A tryptophan juts from a helix near the end of this target chain, with leucines and a valine close by in the same stretch, and a binder has to decide what to set against that broad, greasy ring. The target is a DUF4143 domain-containing protein from Bacteroidales, and the binder is a nanobody. Every structure here, and every verdict on a mutation, is computed from predicted complexes and judged at the binding interface; nothing has been measured.

Target sequence: MLLENLVAIQLFRIYGHDFDNGRVFFYHDGYEVDFYIPDDELAIQVSCSLRDEETRKRETEALQKLPHRLSCRRRLILTYDEEETISDKHGTIEVLPVWKWLLEVTQ

Starting binder sequence: EVQLVESGGGQVETGGSLRLSCQASGSISDFILVAWFRQRPGKEREFVATIIIFNGPTTYGSSVKGRFTISRDNAKSTVYLQMNSLKPEDTAVYYCYALSLEEDSWGQGTQVTVSS

The two are predicted to dock like this:
């Protein structure tokens, strides 16, 4: 199972089973953010690993650009096993293992 | 609907060992993860350990790391929590939790009591 699919399924469980409500979005305009949830001002990137520097740069920079277009209260990168806090001028980006996020959102 | 049944709780002296079992009514290979939580007297439920079923690592709460081991037996549809070097502060009701793509489930809990 692709990690992105797992995350998408859980977001639909939390925010709704029906896309008619417009609760979970892809952002795609020059850069990509995998999920944006307007109700919680939550942006999520999904990446198996950030150990590759090109991948790290792409995923992080997208979350640094997004606050110029959309309100962001929380910005996440979900990974297989990496955990980190990245500070920037908009606050923090949290890097979490997907298992930790899954337990957080199901409680 | 998946049902989870914990067993293996009981009373043990400080320094002793117990093995908890969580048996699922269906195959555990369909789960995303299985976790153990516990609720100590007068405290909120807290994370103990998890195993990512799909090829995943195991992870432990800081208070149990090095003493507890989570494992699985797919053929028996069972997840285990081996608890060694038990302390009085490990006294709690232990709950099995399973997450699948469609739903989550809790077991009924099993009491562990560690005497001085």
């Amino acid at each position: 199972m692709l990690l992105e699919n797992l995350v998408a399924i859980q977001l639909f469980r939390i925010y709704g089973h029906d896309f008619d409500n417009g609760r979970v979005f892809f952002y795609h305009d020059g850069y990509e953010v995998d999920f944006y949830i307007p109700d919680d001002e939550l942006a999520i990137q999904v990446s198996c690993s950030l150990r590759d520097e090109e991948t790290r740069k792409r995923e992080t920079e997208a979350l640094q650009k997004l606050p110029h277009r959309l309100s962001c209260r929380r910005r996440l990168i979900l990974t297989y096993d990496e955990e980190e806090t990245i500070s920037d001028k908009h606050g923090t980006i949290e890097v979490l293992p997907v298992w930790k996020w899954l337990l957080e959102v199901t409680q | 609907e998946v049902q989870l049944v914990e067993s293996g709780g009981g009373q043990v002296e400080t320094g002793g060992s117990l093995r908890l079992s969580c048996q699922a009514s269906g195959s555990i290979s369909d789960f995303i993860l299985v976790a153990w939580f516990r609720q100590r007297p007068g405290k909120e439920r807290e994370f103990v350990a998890t195993i990512i079923i799909f090829n995943g690592p195991t992870t432990y709460g800081s208070s149990v790391k090095g003493r507890f081991t989570i494992s699985r037996d797919n053929a028996k549809s069972t997840v285990y929590l081996q608890m060694n070097s038990l302390k009085p502060e490990d006294t709690a009701v232990y709950y099995c939790y399973a997450l699948s793509l469609e739903e989550d489930s809790w077991g009924q809990g099993t009491q562990v009591t560690v005497s001085s």

Numbers run sequentially along each chain. The tryptophan is the target's W99. In the starting design it is touched by the binder's L33 from CDR1, F47 from the framework, and T50, I52 and T59 from CDR2. Around it lie the target's Y80 and D81 in a loop, L102, L103 and T106 further along the helix, and M1, L6, I9, Q10 and R13 near the start of the chain. The binder's CDR3 covers part of this ground: Y97 meets L103 and T106, L99 meets L102 and T106, and D104 forms a salt bridge with R13.

We would like to know, if possible, whether the I52Y variant should be considered a downgrade from the starting design. No, it is predicted to be an upgrade. I52, in CDR2, rests only against the target's W99. Y52 keeps that contact, adds Y80 and V98, and its side chain hydrogen-bonds to the backbone of Y80 and W99. A likely reason is that tyrosine brings both an aromatic ring and a polar hydroxyl, where isoleucine has only grease. Some contacts from L33 and F47 to the leucines are given up in exchange. I52Y is carried forward.

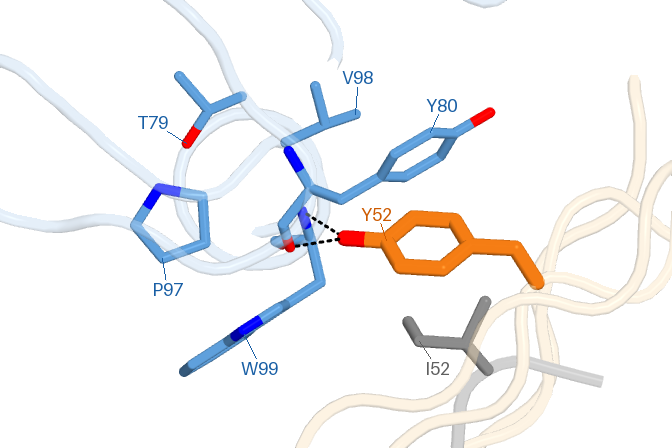
I52Y in close-up, with the old side chain in gray, the new one in orange, and the target's T79, Y80, P97, V98 and W99 in blue. In every panel, a dashed line is a polar contact in that particular model; the discussion ignores those that don't recur across predictions.

Consider Y97H, made on the best design so far. Does it raise, lower, or preserve binding to the target? The prediction is that it lowers it, by a large margin. Y97 sits in CDR3 and lies against the target's L103. With histidine there, the modelling no longer settles on a dependable way for the two proteins to meet, so there are no new contacts to read. Histidine is smaller and more polar than tyrosine, which probably suits a leucine less well. Y97 stays.

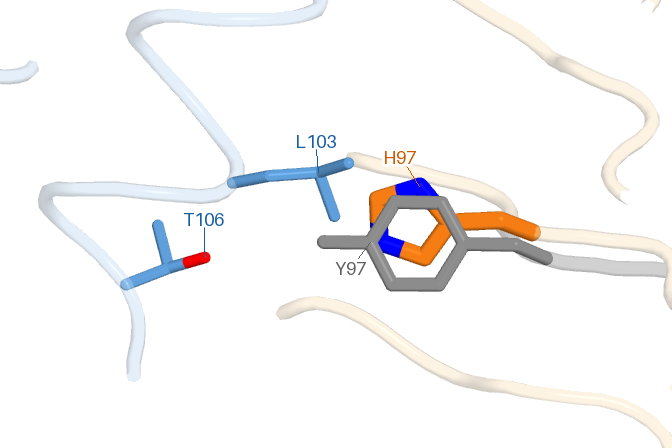
Y97H in close-up, with the target's L103 and T106.

Does Y52R improve complementarity at the interface with the target? No, predicted binding worsens greatly. The tyrosine gained at this CDR2 position touches Y80, V98 and W99 and hydrogen-bonds to the target's backbone. Arginine is long enough to reach, but the model finds no reliable placement for the variant. The plausible cause is a positive charge put where an aromatic ring had been lying among largely apolar neighbors. The best design so far keeps Y52.

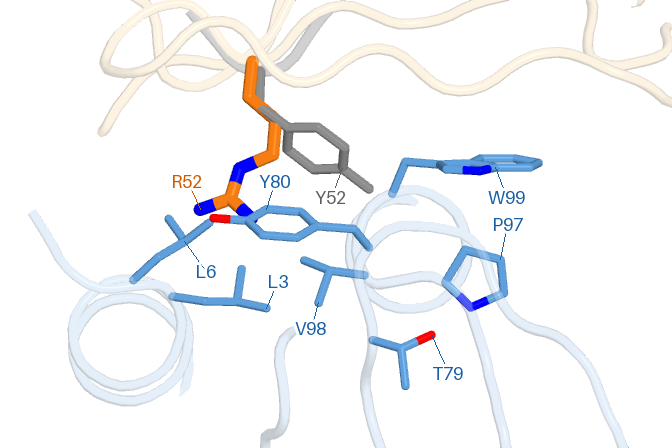
Y52R laid onto the earlier design's pose, with the target's L3, L6, T79, Y80, P97, V98 and W99.

Does T59L cost us anything in binding to the target? Yes, a large loss is predicted. T59, at the far end of CDR2, lies against the target's D81. Leucine in its place leaves the predicted complex without a trustworthy arrangement. Leucine is bulkier than threonine and has no hydroxyl, so it is probably a poor neighbor for a charged aspartate. The mutation is dropped.

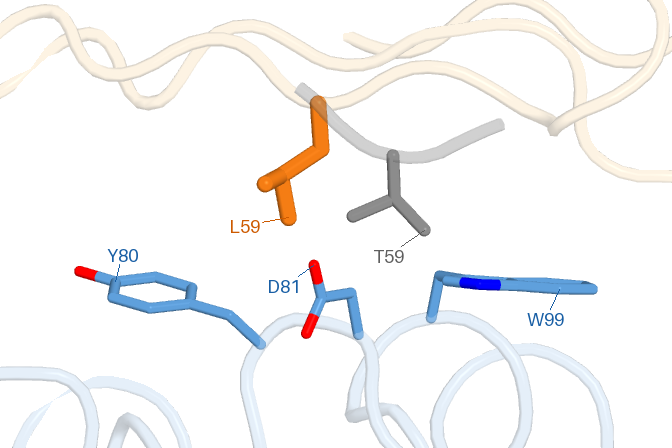
T59L in close-up, with the target's Y80, D81 and W99.

Tell me whether Y52Q leaves the binder binding the target better or worse than the best design so far. Worse, and by a wide margin, according to the prediction. Glutamine is uncharged and can hydrogen-bond, so it might seem a gentler replacement than arginine. Yet again the model cannot commit to a binding arrangement. What glutamine lacks is the aromatic ring that Y52 lays against Y80, V98 and W99, and that absence is the likeliest explanation. Y52 remains.

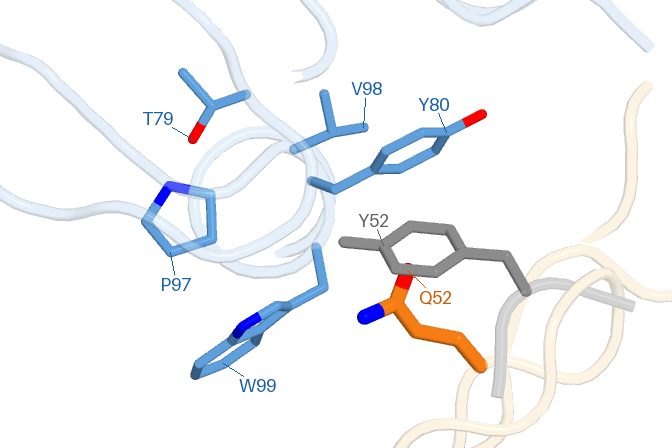
Y52Q in close-up, with the target's T79, Y80, P97, V98 and W99.

We would like to know, if possible, whether the P57V variant should be considered a downgrade from the best design so far. No, an upgrade is predicted. P57 is a CDR2 residue resting on the target's Y80, and V57 does the same. Elsewhere, T59 now also reaches Y80 and D104 touches T106, while Y52 loses its hydrogen bond to the backbone of Y80 but keeps the one to W99. These are mixed changes, and they do not clearly explain the gain; all we can say is that an apolar side chain still faces the tyrosine. P57V joins I52Y in the best design so far.

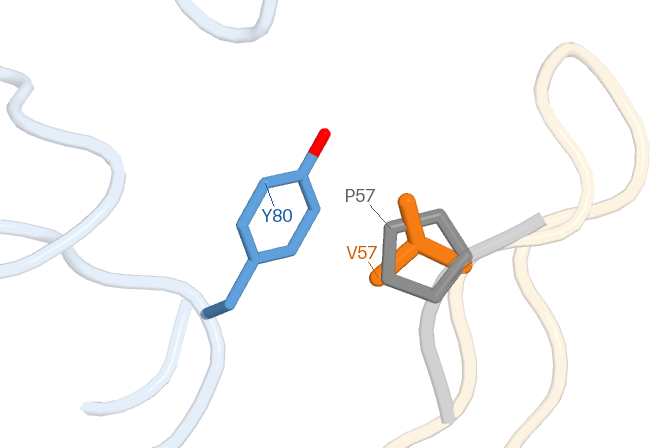
P57V in close-up, with the target's Y80.

Consider L99R. Does it raise, lower, or preserve binding to the target? It is predicted to lower it, severely. L99, in CDR3, nestles against the target's L102 and T106, not far from R13. With arginine there, no convincing complex emerges. A second positive charge near the target's own arginine should be repelled, and a leucine contact is lost as well. L99 is kept.

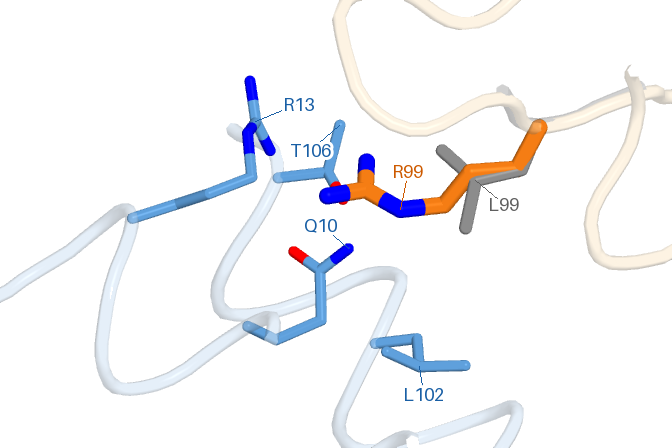
L99R laid onto the earlier design's pose, with the target's Q10, R13, L102 and T106.

Does F54E improve complementarity at the interface with the target? No, the prediction is much worse binding. F54, in CDR2, covers the target's M1 and L6. E54 still touches M1 but loses L6, although Y52 shifts onto L6, and T50 comes away from W99. A short, charged side chain is likely a bad trade for a phenyl ring over two apolar residues. F54 stays in place.

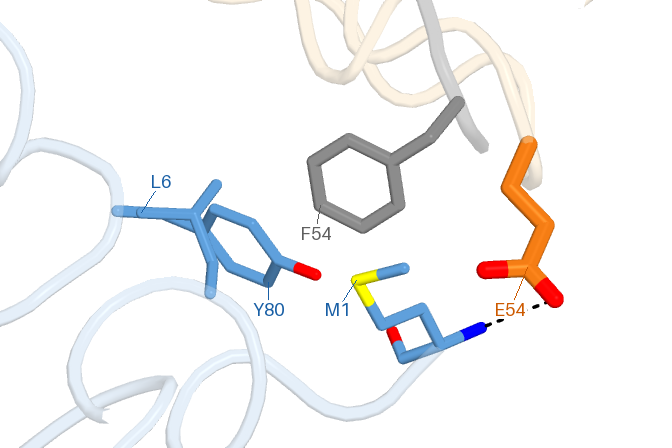
F54E in close-up, with the target's M1, L6 and Y80.

Does L99K cost us anything in binding to the target? Yes, binding is predicted to be lost, though less drastically than with arginine at the same position. This time a complex can be read: K99 holds on to T106, lets go of L102, and brings its positive charge close to the target's R13. Y52 regains a hydrogen bond to the backbone of Y80, which evidently does not make up the difference. Like charges facing each other is the probable fault. L99 stays.

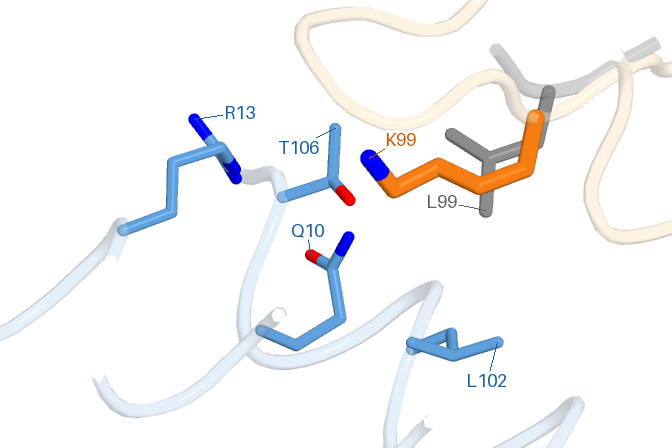
L99K in close-up, with the target's Q10, R13, L102 and T106.

Tell me whether D104G leaves the binder binding the target better or worse than the best design so far. Neither; predicted binding looks about equal. D104, late in CDR3, now lies against T106, and its starting salt bridge with R13 is no longer seen. Glycine has no side chain and makes no lasting contact with the target. The aspartate therefore appears to contribute little here. With nothing gained, D104 is retained.

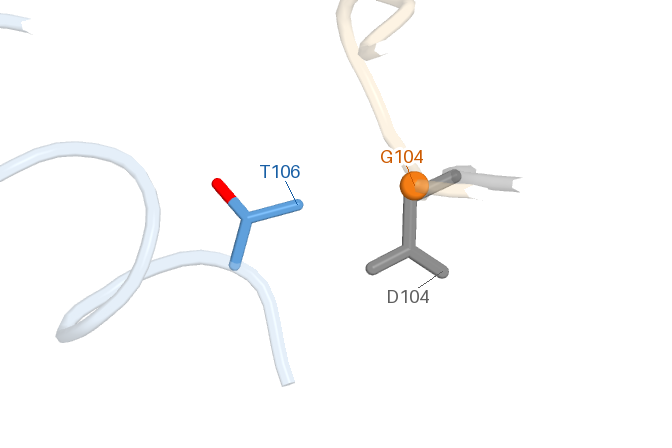
D104G in close-up, with the target's T106.

We would like to know, if possible, whether the D104E variant should be considered a downgrade from the best design so far. Yes, a steep downgrade is predicted. The charge is the same and the side chain only slightly longer, yet the model loses its grip on how the complex fits together. Since removing the side chain altogether made little difference, the extra length may be what this spot near T106 cannot accommodate. The contacts offer no firmer answer, and D104 stays.

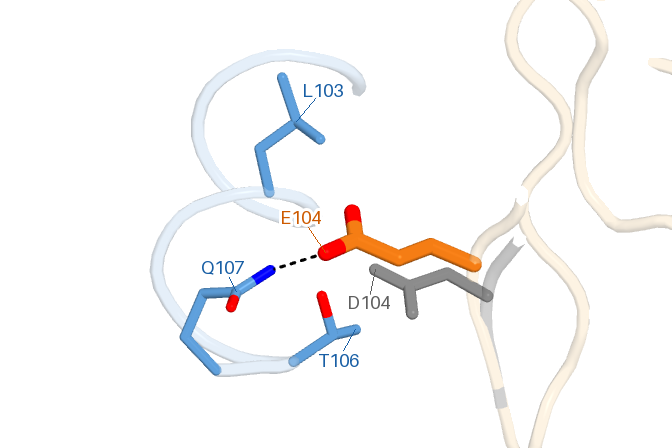
D104E in close-up, with the target's L103, T106 and Q107.

Consider F54V. Does it raise, lower, or preserve binding to the target? It lowers it, and the predicted drop is large. Valine is apolar, as the phenylalanine is, so this round separates size from greasiness. V54 still meets the target's M1 but falls short of L6, the same contact that glutamate lost. Valine is probably just too small to cover both residues. F54 remains.

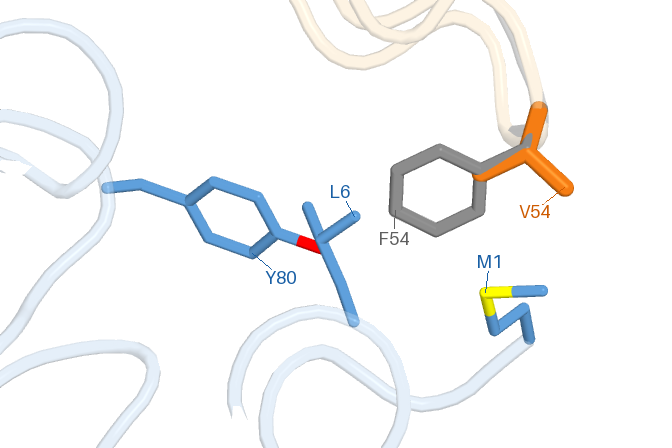
F54V in close-up, with the target's M1, L6 and Y80.

Does Y52M improve complementarity at the interface with the target? No, predicted binding is far worse. M52 is not idle: it touches V98, W99 and L102, and L33 and F47 pick up contacts with the target's leucines. But the hydrogen bond from Y52 to the backbone of W99 is gone, and so are N55's hydrogen bond to Y80 and V57's contact with it. Methionine is greasy but has neither ring nor hydroxyl, which likely explains why the new contacts do not compensate. Y52 holds its place.

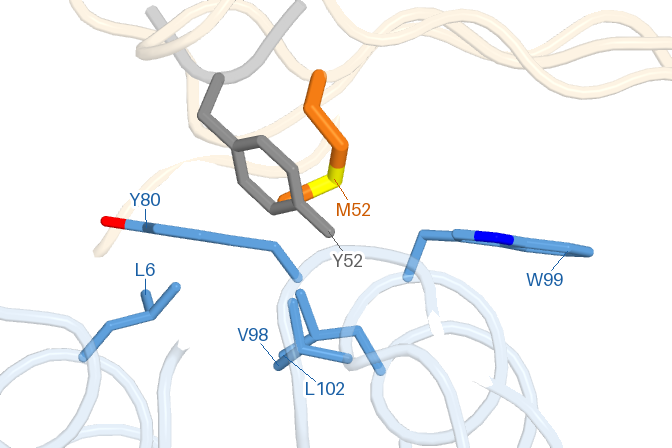
Y52M in close-up, with the target's L6, Y80, V98, W99 and L102.

Does T50K cost us anything in binding to the target? Yes, a heavy loss is predicted. T50 opens CDR2 and sits against the target's W99. Lysine is much longer and positively charged, and with it the prediction gives no arrangement worth trusting. A small side chain facing a tryptophan has probably been replaced by one too long and too polar for the space. T50 is kept.

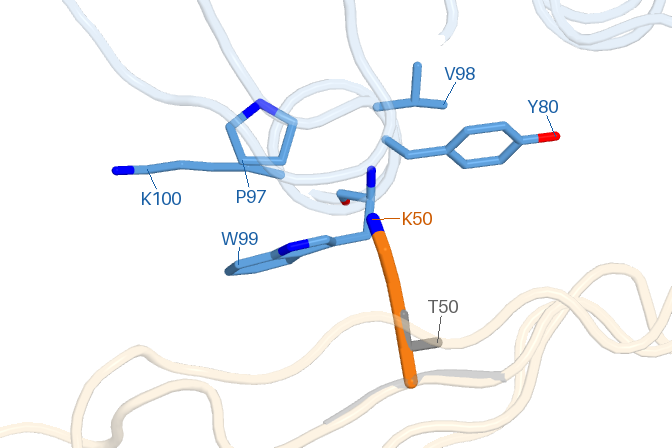
T50K laid onto the earlier design's pose, with the target's Y80, P97, V98, W99 and K100.

Tell me whether L99F leaves the binder binding the target better or worse than the best design so far. Worse, by prediction, though not among the heaviest losses. F99 keeps L102 and T106 and adds Q10, and the backbone of the binder's E102 gains a hydrogen bond to R13. Against that, T50 loses W99, and so does the hydrogen bond from Y52 to its backbone. The larger ring may fit locally at the expense of the contacts around the tryptophan. L99 stays.

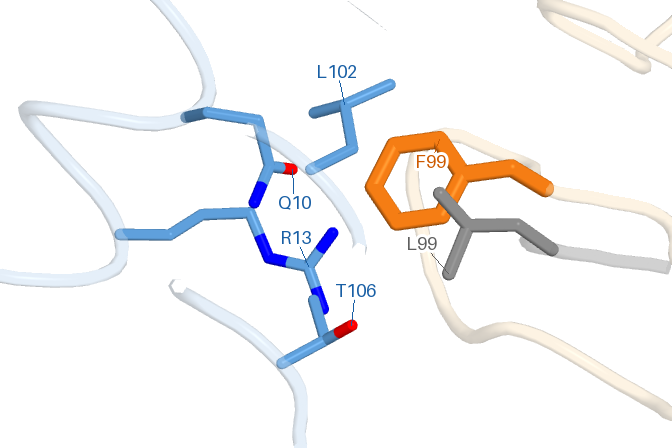
L99F in close-up, with the target's Q10, R13, L102 and T106.

We would like to know, if possible, whether the Y97S variant should be considered a downgrade from the best design so far. Yes, a large one is predicted. Serine keeps a hydroxyl but drops the ring that Y97 rests on the target's L103, and no dependable complex is found. Together with the histidine result, this suggests that a small or more polar side chain cannot stand in for tyrosine here. Y97 is retained.

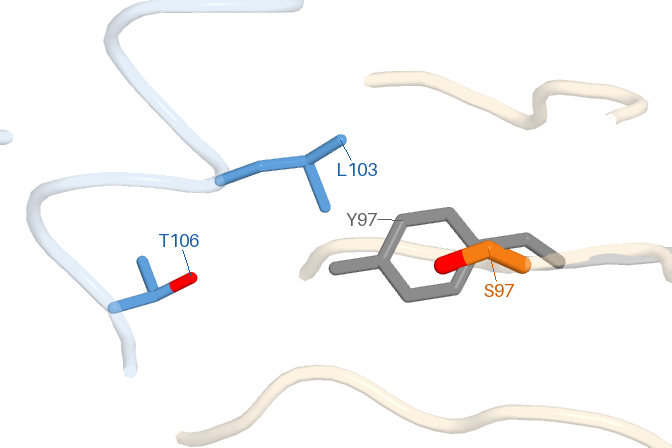
Y97S in close-up, with the target's L103 and T106.

Consider V57M. Does it raise, lower, or preserve binding to the target? It preserves it, as far as the prediction can tell. M57 lies against the target's Y80 just as V57 does. Both side chains are apolar, and the tyrosine seems to accept either. With no advantage to claim, the best design so far keeps V57.

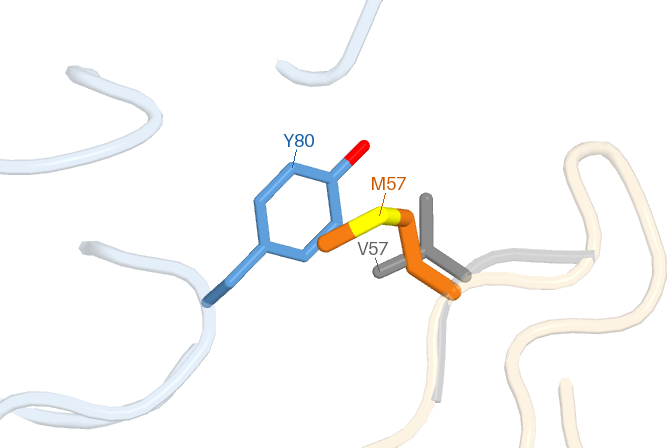
V57M in close-up, with the target's Y80.

Does T50V improve complementarity at the interface with the target? Yes, binding is predicted to improve. V50 faces W99 as T50 did, and it is nearly the same size, but it swaps a hydroxyl for a methyl group. A less polar surface against the tryptophan is the likely benefit. T59 gives up its contact with Y80, and the binder's K65 no longer sits near the like-charged R51 of the target. T50V is carried forward.

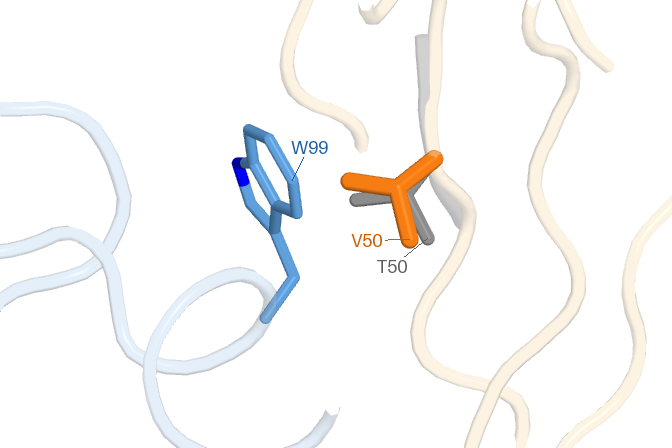
T50V in close-up, with the target's W99.

The overall best design is therefore the starting nanobody with I52Y/P57V/T50V, and its predicted binding is far better than where it began.

Final binder sequence: EVQLVESGGGQVETGGSLRLSCQASGSISDFILVAWFRQRPGKEREFVAVIYIFNGVTTYGSSVKGRFTISRDNAKSTVYLQMNSLKPEDTAVYYCYALSLEEDSWGQGTQVTVSS

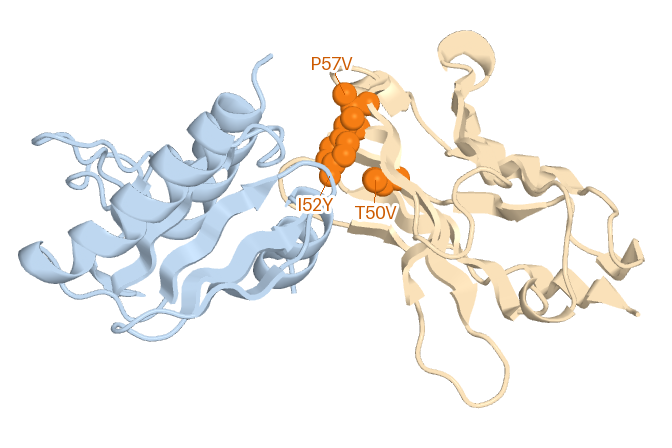
The whole final complex, with the target in pale blue, the binder in pale orange, and the side chains that differ from the start as orange spheres.

What, then, does this target want from a binder? The predictions favor a mostly apolar surface built around W99. Position 52 carries much of it and calls for tyrosine: isoleucine was weaker, and arginine, glutamine and methionine each failed badly, so neither grease nor polarity alone seems enough. Position 50, also against W99, favors a small apolar side chain and not a long charged one. Position 54 needs the full size of phenylalanine to cover M1 and L6. In CDR3, position 97 wants its tyrosine over L103, and position 99 wants leucine beside L102 and T106, since the bulkier phenylalanine, lysine and arginine all did worse.

Other positions are looser or less certain. At 57, valine and methionine serve about equally against Y80, both ahead of proline, for reasons the contacts leave open. At 59, threonine beside D81 is preferred to leucine, on the evidence of one substitution. At 104, aspartate can be lost without much change, but glutamate is predicted to do harm. L33, F37 and F47 also touch the tryptophan in the final model, but they were never varied, so their importance is only presumed.

The clearest thing to avoid is a new charged side chain in the middle of this surface: every one tried, at 50, 52, 54 and 99, is predicted to weaken binding, and near R13 a positive charge looks especially unwise. The next thing to avoid is judging by contacts alone, because methionine at 52 and phenylalanine at 99 both found new neighbors and still came out behind.